Researcher: The target is an RbsD/FucU transport family protein from Bacteria.

Target sequence: MLKGIPSILSPELLKVLMEMGHGDEIVLGDGNFPAASHAKRLVRCDGHGVPELLEAVLALFPLDTYGDQPVSLMAVVPGDPVQPVIWETYGELIGRHLPRAPMGQLERFAFYARAKEAYAIVATSESALYANIILRKGVVT

Starting binder sequence: MKKLTAQERLREVAKEISELLDEFKEEYGDDISAEDFAEYLKDYGYEPENFYERGNILYGDLVVIGSDEAYRIGIDEEVLDILFVMPSKALKNQ

Every structure and every binding effect discussed here is computed by a model; none has been measured.

First trial: Gln7Asn and Glu27Lys, both on helix 1 of the binder. Gln7 packs against the target's Gln69, while Glu27 has no steady contact with the target. Tell me if the pair is predicted to compromise binding.

Modeller: It isn't; the prediction is stronger binding, so both substitutions enter the running best. Asn7 still packs on Gln69, and its side chain now hydrogen-bonds to the backbone of Gln105. Binder Arg11 also gains packing on Pro102. The shorter amide probably suits this polar spot, but Lys27 still touches nothing, and the two changes are not separated.

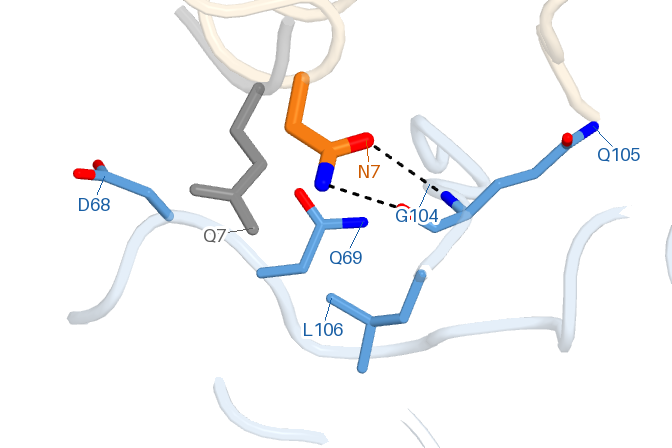
Close-up of Gln7Asn, with the old side chain gray, the new one orange, and target residues including Asp68, Gln69, Gly104 and Gln105 blue. Here and below, any dashes link polar atoms that lie close in one sampled model; the text follows the consensus of the predictions, so the two can differ.

Researcher: Next trial: Tyr59Phe on strand 3 and Leu83Tyr on strand 5. Tyr59 packs on target Glu88. Leu83 packs on Gly95, and its backbone pairs with Arg100 and Ala101. Pick the right word for this variant's predicted binding: stronger or weaker?

Modeller: Weaker, by prediction, so the running best stays as it was. Phe59 still rests on Glu88. Tyr83 spreads over Glu92, Gly95 and Arg96, but its backbone keeps only the bond to Arg100, and the backbone of binder Pro87 loses its bond to Gln105. Binder Arg54 does gain a salt bridge with Glu92. Perhaps the bulkier ring at 83 disturbs the strand pairing.

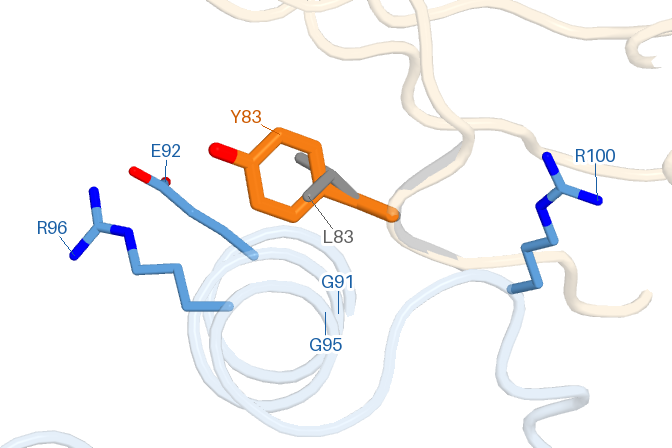
Close-up of Leu83Tyr with target residues Gly91, Glu92, Gly95, Arg96 and Arg100.

Researcher: Now Leu10Tyr on helix 1 with Leu83Pro on strand 5. Leu10 packs on the target's Pro102 and Met103; Leu83 has the packing and backbone pairing just described. In what direction, if any, would this move predicted binding?

Modeller: Sharply downward, according to the model, and neither substitution is kept. The predicted complex is too uncertain for any new contacts to be read. Proline is generally a poor fit in a paired strand, which may be part of the reason, though Tyr10 could share the blame.

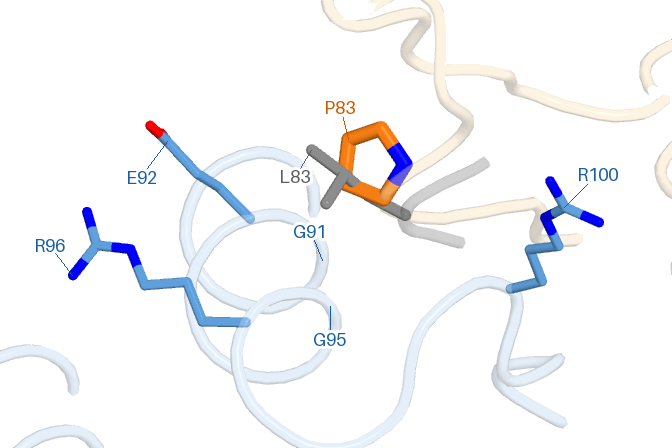
Close-up of Leu83Pro with target residues Gly91, Glu92, Gly95, Arg96 and Arg100.

Researcher: The next trial joins Arg11Tyr on helix 1 to Pro87Lys at the end of strand 5. Arg11 packs on the target's Asp68 and Pro102 and forms a salt bridge with Asp68. Pro87 packs on Gln105 and bonds to it through its backbone. Tell me if binding is expected to be compromised.

Modeller: No, predicted binding is essentially intact, but with no gain the running best stands. Tyr11 still packs on Asp68, without the salt bridge or the Pro102 contact. Lys87 keeps the backbone bond and loses the packing, while Asn7 gains packing on Gly104. The charge at position 11 seems dispensable here.

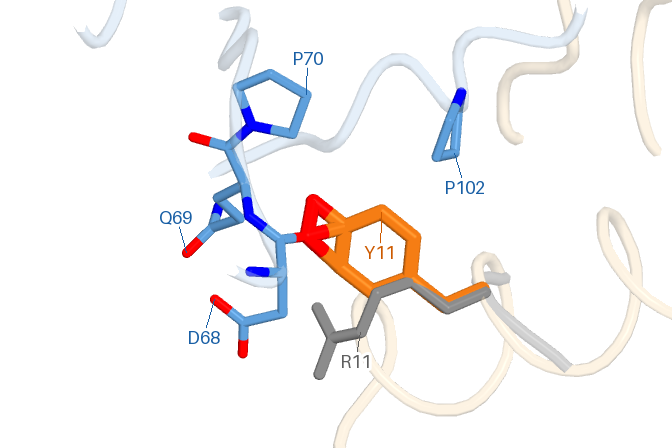
Close-up of Arg11Tyr with target residues Asp68, Gln69, Pro70 and Pro102.

Researcher: Consider Ser18Gly on helix 1 and Ala38Leu on helix 2. Ser18 packs on target Arg100; Ala38 has no steady target contact. Stronger or weaker predicted binding?

Modeller: Stronger, the model says, and both substitutions join the running best. Gly18 now makes a hydrogen bond to Arg100 through its own backbone. Removing the side chain may let the large arginine sit closer to the helix. Leu38 still has no target contact, and its share of the gain is unknown.

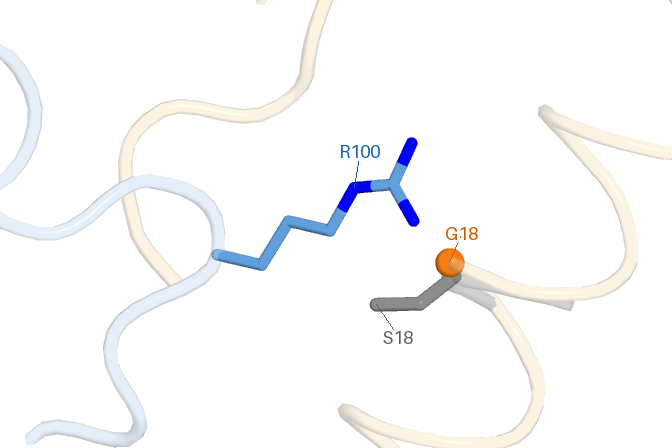
Close-up of Ser18Gly with target residue Arg100.

Researcher: Next, Ala6Pro on helix 1 and Tyr59Phe on strand 3. Ala6 touches nothing on the target. In the running best, Tyr59 packs on Glu88 and hydrogen-bonds to Glu92. Which way, if any, is binding predicted to move?

Modeller: No clear direction; it stays about where it was, and the running best is unchanged. Phe59 keeps the packing on Glu88 but has no hydroxyl to bond with Glu92. Arg54 forms a salt bridge with Glu92 instead, which may make up for the loss. Pro6 remains out of contact.

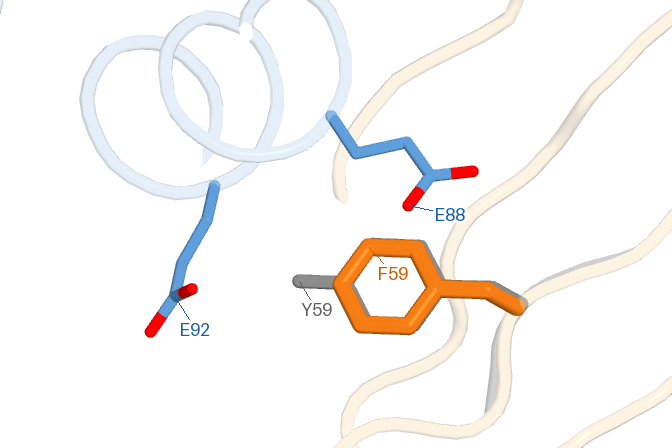
Close-up of Tyr59Phe with target residues Glu88 and Glu92.

Researcher: This trial has three substitutions: Asn7Glu on helix 1, and Phe84Trp and Val85Ile on strand 5. Asn7 packs on Gln69 and bonds to the backbone of Gln105. Phe84 packs on Gly91 and Met103, and the backbone of Val85 pairs with Ala101 and Met103. Tell me if the set is predicted to compromise binding.

Modeller: Yes, predicted binding is weaker, and none of the three is kept. Glu7 still packs on Gln69 but loses the bond to Gln105. Trp84 keeps its old contacts and adds Glu88, and Ile85 keeps its backbone pairing. Elsewhere, Arg11 loses its bond to the Asp68 backbone and its packing on Pro102, while Met86 reaches Leu73. Tryptophan's extra bulk may push neighbours out of place, but the trial can't single out a culprit.

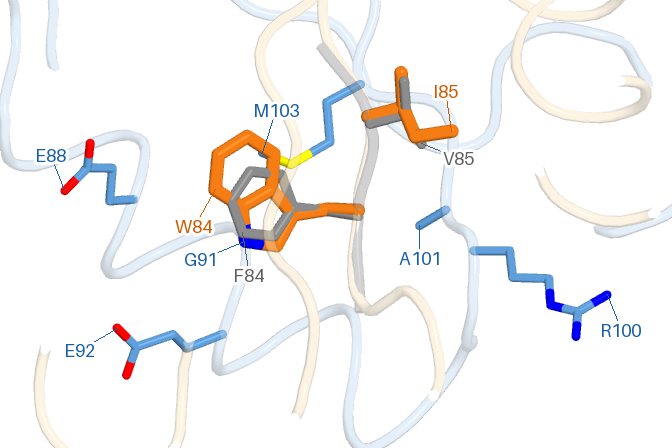
Close-up of Phe84Trp and Val85Ile with target residues including Glu88, Gly91, Arg100, Ala101 and Met103.

Researcher: Arg11Asn on helix 1 comes with Ala34Gly on helix 2. Arg11 now packs on Asp68 and Pro102, and its side chain bonds to the backbone of Asp68. Ala34 has no steady contact. Is the predicted binding stronger or weaker?

Modeller: Neither; the prediction is about equal, so the running best remains. Asn11 keeps the bond to the Asp68 backbone and the packing on Pro102, losing only the packing on Asp68. A small polar side chain apparently does much the same job here. Gly34 makes no contact.

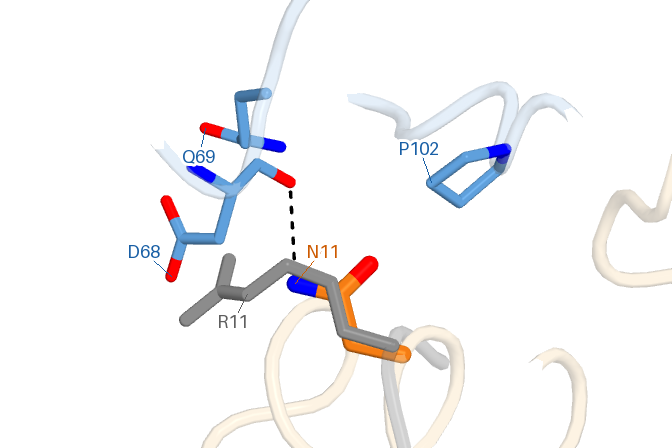
Close-up of Arg11Asn with target residues Asp68, Gln69 and Pro102.

Researcher: Next come Leu41Ala on helix 2, and Ile57Val and Tyr59Phe on strand 3. Leu41 has no steady contact, Ile57 packs on Glu92, and Tyr59 packs on Glu88 and hydrogen-bonds to Glu92. In what direction would the model move binding, if at all?

Modeller: Upward, so all three substitutions are carried forward. Val57 still packs on Glu92, and Phe59 on Glu88. Arg54 now forms a salt bridge with Glu92 and a hydrogen bond to Thr89, and Tyr52 adds packing on Glu88. Asn7 loses its bond to Gln105. Without the tyrosine hydroxyl, Glu92 may be freer to pair with Arg54. The gain still belongs to the set, since Tyr59Phe alongside Ala6Pro makes little difference.

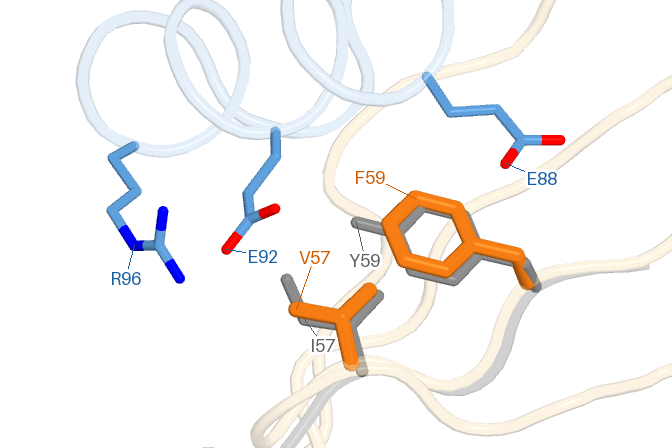
Close-up of Tyr59Phe and Ile57Val with target residues Glu88, Glu92 and Arg96.

Researcher: Arg72Gln on strand 4 and Asp81Ser on strand 5 are next. Arg72 forms a salt bridge with target Glu88, and Asp81 forms one with target Arg100. Tell me if losing these charges is expected to compromise binding.

Modeller: Yes, binding is predicted to weaken, and the running best keeps both original residues. Gln72 still packs on Glu88 and hydrogen-bonds to it, but Ser81 has no steady contact. The likely cost is the loss of two opposite-charge pairs, though the trial doesn't show which matters more.

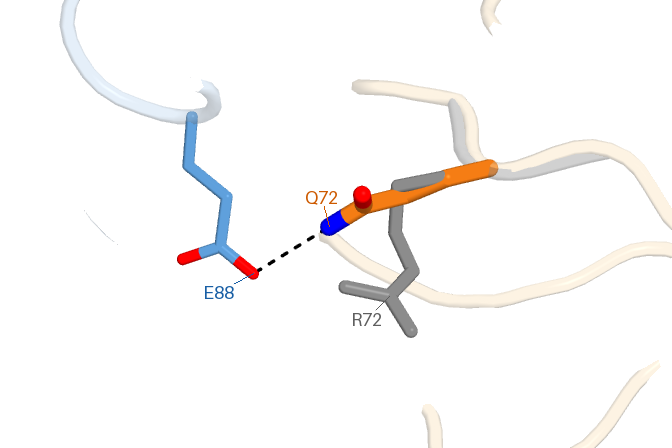
Close-up of Arg72Gln with target residue Glu88.

Researcher: Now Phe84Leu on strand 5 with Lys89Gly in the loop after it. Phe84 packs on Gly91 and Met103; Lys89 has no steady contact. Stronger or weaker, by prediction?

Modeller: Much weaker, the model predicts, so neither is kept. Leu84 packs on Gly91 but no longer on Met103. Tyr52 loses its packing on Glu88, Arg54 its bond to Thr89, and Leu83 its backbone bond to Arg100. Some contacts appear: Asn7 bonds to the Gln105 backbone, Arg54 pairs with Glu88, and Ala90 packs on Val76. Leucine is probably too small to replace the aromatic ring, although Gly89 changes at the same time.

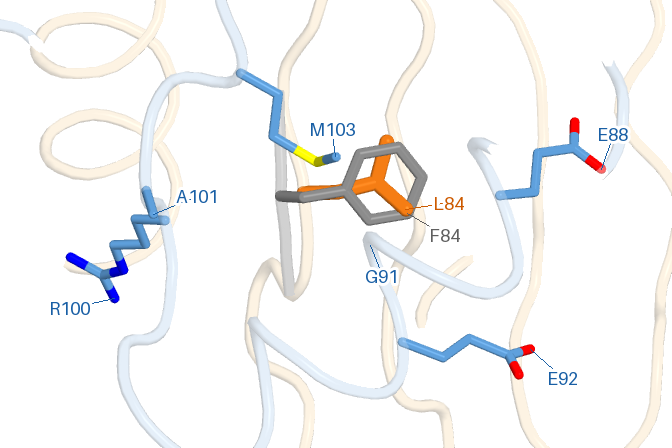
Close-up of Phe84Leu with target residues including Glu88, Gly91, Arg100, Ala101 and Met103.

Researcher: Arg11Asn returns, this time with Ile32Gln in a loop. Arg11 packs on Asp68 and Pro102, and Ile32 touches nothing on the target. Which way does predicted binding go, if it moves?

Modeller: It stays put, as far as the model can tell, and the running best is unchanged. Asn11 packs on both Asp68 and Pro102 and bonds to the backbone of Asp68. Gln32 makes no contact. Asparagine's polarity seems to suit this site as well as arginine's charge does.

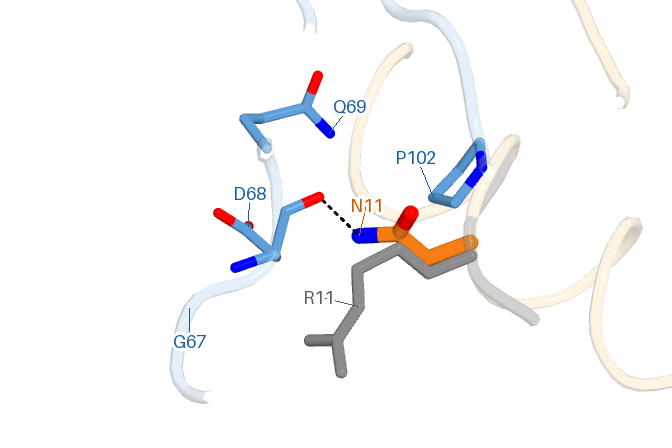
Close-up of Arg11Asn with target residues Gly67, Asp68, Gln69 and Pro102.

Researcher: The next set is Arg11His and Gly18Asp on helix 1, plus Tyr52Arg on strand 2. Arg11 packs on Asp68 and Pro102, the backbone of Gly18 bonds to Arg100, and Tyr52 packs on Glu88 and hydrogen-bonds to it. Tell me if predicted binding is compromised.

Modeller: Yes, severely, by prediction, and all three are dropped. His11 keeps the packing and adds a bond to the Asp68 backbone. Asp18 packs on Arg100 and forms a salt bridge with it, but Asp22 loses its own. Arg52 swaps tyrosine's contacts for a salt bridge with Glu88; Arg54 pairs with Glu88 too, and Phe59 packs on Glu92. Asp18 may simply compete with Asp22 for the same arginine, but the contacts don't fully explain so large a drop.

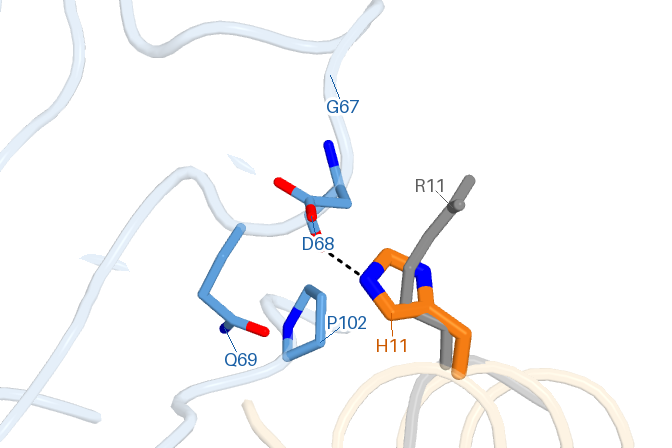
Close-up of Arg11His with target residues Gly67, Asp68, Gln69 and Pro102.

Researcher: Arg54Lys on strand 2 is paired with Met86Tyr on strand 5. Arg54 forms a salt bridge with Glu92 and hydrogen-bonds to Thr89; Met86 packs on Trp87 and Met103. Pick a word for the predicted binding: stronger or weaker?

Modeller: Neither; it comes out about equal, and the running best stands. Lys54 only grazes Thr89, while Tyr86 keeps the packing on Trp87 and Met103. Asn7 bonds to the Gln105 backbone again, and Arg11 forms a salt bridge with Asp68. Those gains may offset what position 54 loses.

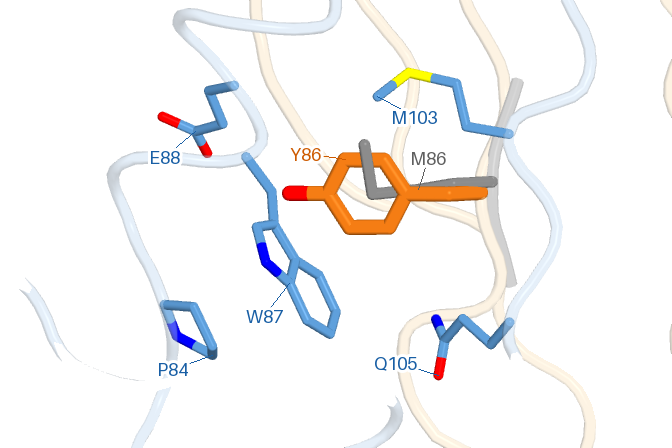
Close-up of Met86Tyr with target residues including Trp87, Glu88, Met103 and Gln105.

Researcher: Another set of three: Tyr52Phe and Arg54Tyr on strand 2, and Ile82His on strand 5. Tyr52 packs on and hydrogen-bonds to Glu88, Arg54 contacts Glu92 and Thr89 as before, and Ile82 packs on Arg100 and pairs with it through the backbone. In what direction would this move predicted binding?

Modeller: Far downward, in the model's estimate, and nothing is carried forward. The complex is not predicted reliably, so there are no new contacts to interpret. Phe52 lacks the hydroxyl to bond with Glu88, which may contribute, but the three effects can't be untangled.

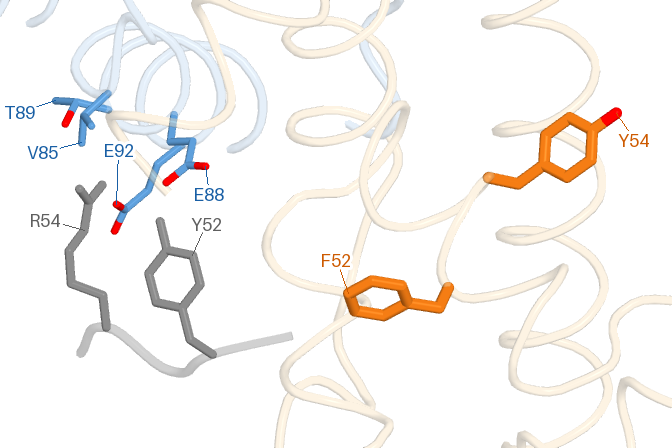
Close-up of Arg54Tyr and Tyr52Phe, with the variant laid onto the earlier design's pose, and target residues Val85, Glu88, Thr89 and Glu92.

Researcher: Next, two prolines: Ala6Pro on helix 1 and Lys92Pro in the C-terminal loop. Neither original residue has a steady target contact. Tell me if the prolines are predicted to compromise binding.

Modeller: No, predicted binding is about the same, so the running best doesn't change. Pro6 and Pro92 both stay clear of the target. Asn7 recovers its bond to the Gln105 backbone without a visible benefit, so that bond is probably not decisive.

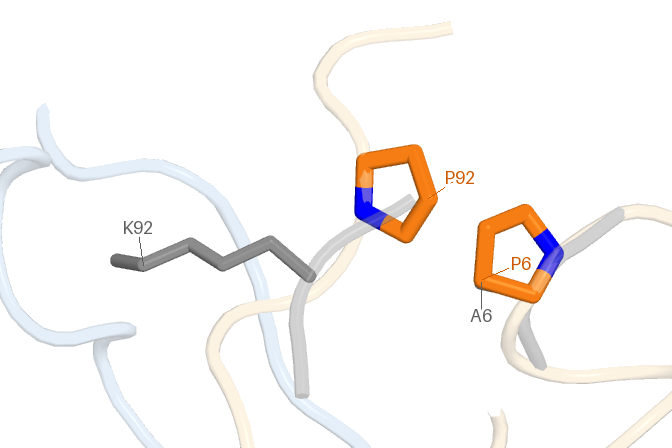
Close-up of Lys92Pro and Ala6Pro, with the old binder laid onto the new pose and no target residue close enough to be drawn.

Researcher: Glu19Gln on helix 1, Arg54Trp on strand 2 and Val85Lys on strand 5 come together. Glu19 has only marginal contact with Arg100. Arg54 holds Glu92 and Thr89, and the backbone of Val85 pairs with Ala101 and Met103. Does the model call this stronger or weaker?

Modeller: Much weaker, by its prediction, and the running best keeps all three original residues. Again the pose is too unsure to show what the new side chains do. Trp54 gives up the positive charge that faces Glu92, a plausible cost, but Lys85 or the combination could matter more.

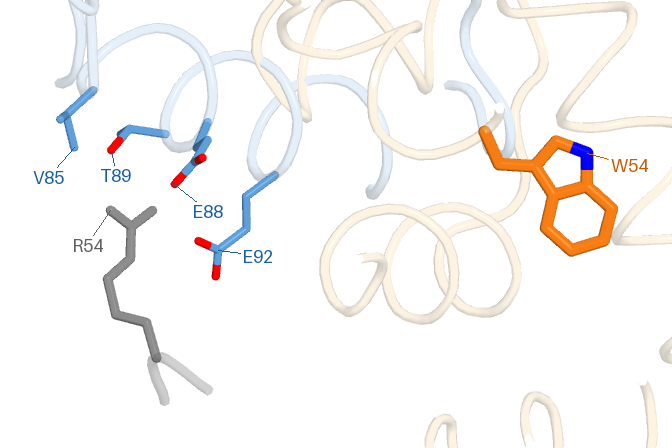
Close-up of Arg54Trp, with the variant laid onto the earlier design's pose, and target residues Val85, Glu88, Thr89 and Glu92.

Researcher: Now Arg54His on strand 2, Phe59Tyr on strand 3 and Leu83Arg on strand 5. Arg54 has its usual contacts, Phe59 packs on Glu88, and Leu83 packs on Glu92 and Gly95 while its backbone pairs with Arg100 and Ala101. Which way, if any, should predicted binding move?

Modeller: Downward, the model predicts, and the set is rejected. His54 loses steady contact, and Tyr59 packs on Glu88 as phenylalanine did. Arg83 keeps the backbone pairing and packs on Gly95 and Arg96, while Arg11 gains a salt bridge with Asp68. Repulsion between Arg83 and the target's Arg96 is a likely cost, alongside the loss at position 54.

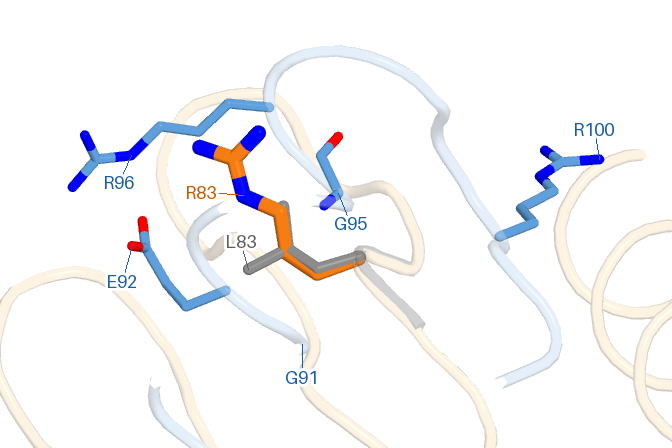
Close-up of Leu83Arg with target residues Gly91, Glu92, Gly95, Arg96 and Arg100.

Researcher: Arg11Asn appears once more, with Asn56Asp in the loop before strand 3. Arg11 packs on Asp68 and Pro102; Asn56 has no steady contact. Tell me if predicted binding suffers.

Modeller: It doesn't; the prediction is about the same, and the running best stays. Asn11 keeps the packing and bonds to the Asp68 backbone. Asp56 forms a salt bridge with Arg96 but also sits near Glu92, so attraction and repulsion may roughly cancel.

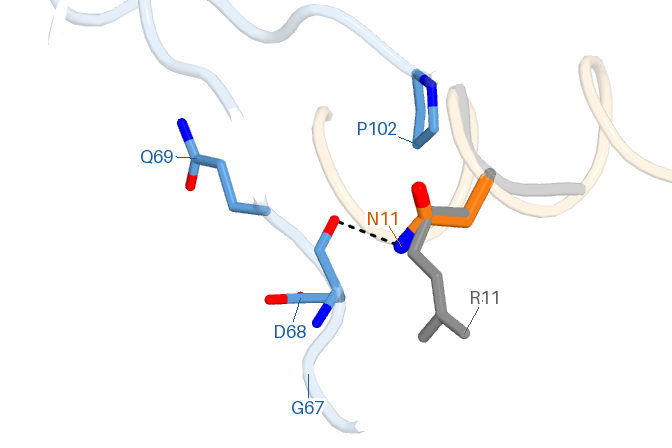
Close-up of Arg11Asn with target residues Gly67, Asp68, Gln69 and Pro102.

Researcher: Which design stands at the end, and what does this target want from a binder?

Modeller: The best design carries Gln7Asn, Ser18Gly, Glu27Lys, Ala38Leu, Leu41Ala, Ile57Val and Tyr59Phe, and its predicted binding is far stronger than the starting design's.

Final binder sequence: MKKLTANERLREVAKEIGELLDEFKEKYGDDISAEDFLEYAKDYGYEPENFYERGNVLFGDLVVIGSDEAYRIGIDEEVLDILFVMPSKALKNQ

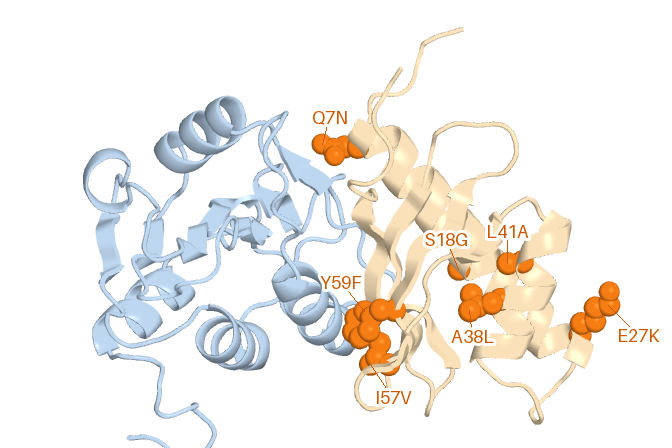
The whole final complex, with the target pale blue, the binder pale orange, and the side chains that differ from the start shown as orange spheres.

Modeller: The predictions favor a binder strand that pairs through its backbone with the target's Arg100, Ala101 and Met103, as Ile82, Leu83 and Val85 do. Position 83 looks best as leucine: tyrosine, arginine and proline all appear in weaker sets. Position 84 seems to want phenylalanine against Gly91 and Met103, since the sets with tryptophan or leucine both lose.

Charge should complement the target. Arg72 and Arg54 face the acidic Glu88 and Glu92, with Tyr52 beside them; Asp22 and Asp81 face Arg100. Removing Arg72 and Asp81 together is predicted to hurt. Position 54 is less clear, because lysine is tolerated alongside Met86Tyr, while tyrosine, tryptophan and histidine occur only in losing sets. Valine at 57 and phenylalanine at 59 fit well beside the acids.

On helix 1, the predictions favor a greasy Leu10 against Pro102 and Met103, asparagine at 7, and glycine at 18, where the backbone can meet Arg100. Position 11 is forgiving: asparagine repeatedly matches arginine.

What to avoid, on these predictions, is proline in the pairing strand, a positive charge near Arg96, and a second acid crowding Arg100 beside Asp22. Most of these lessons come from combined substitutions, so they are leads rather than settled rules.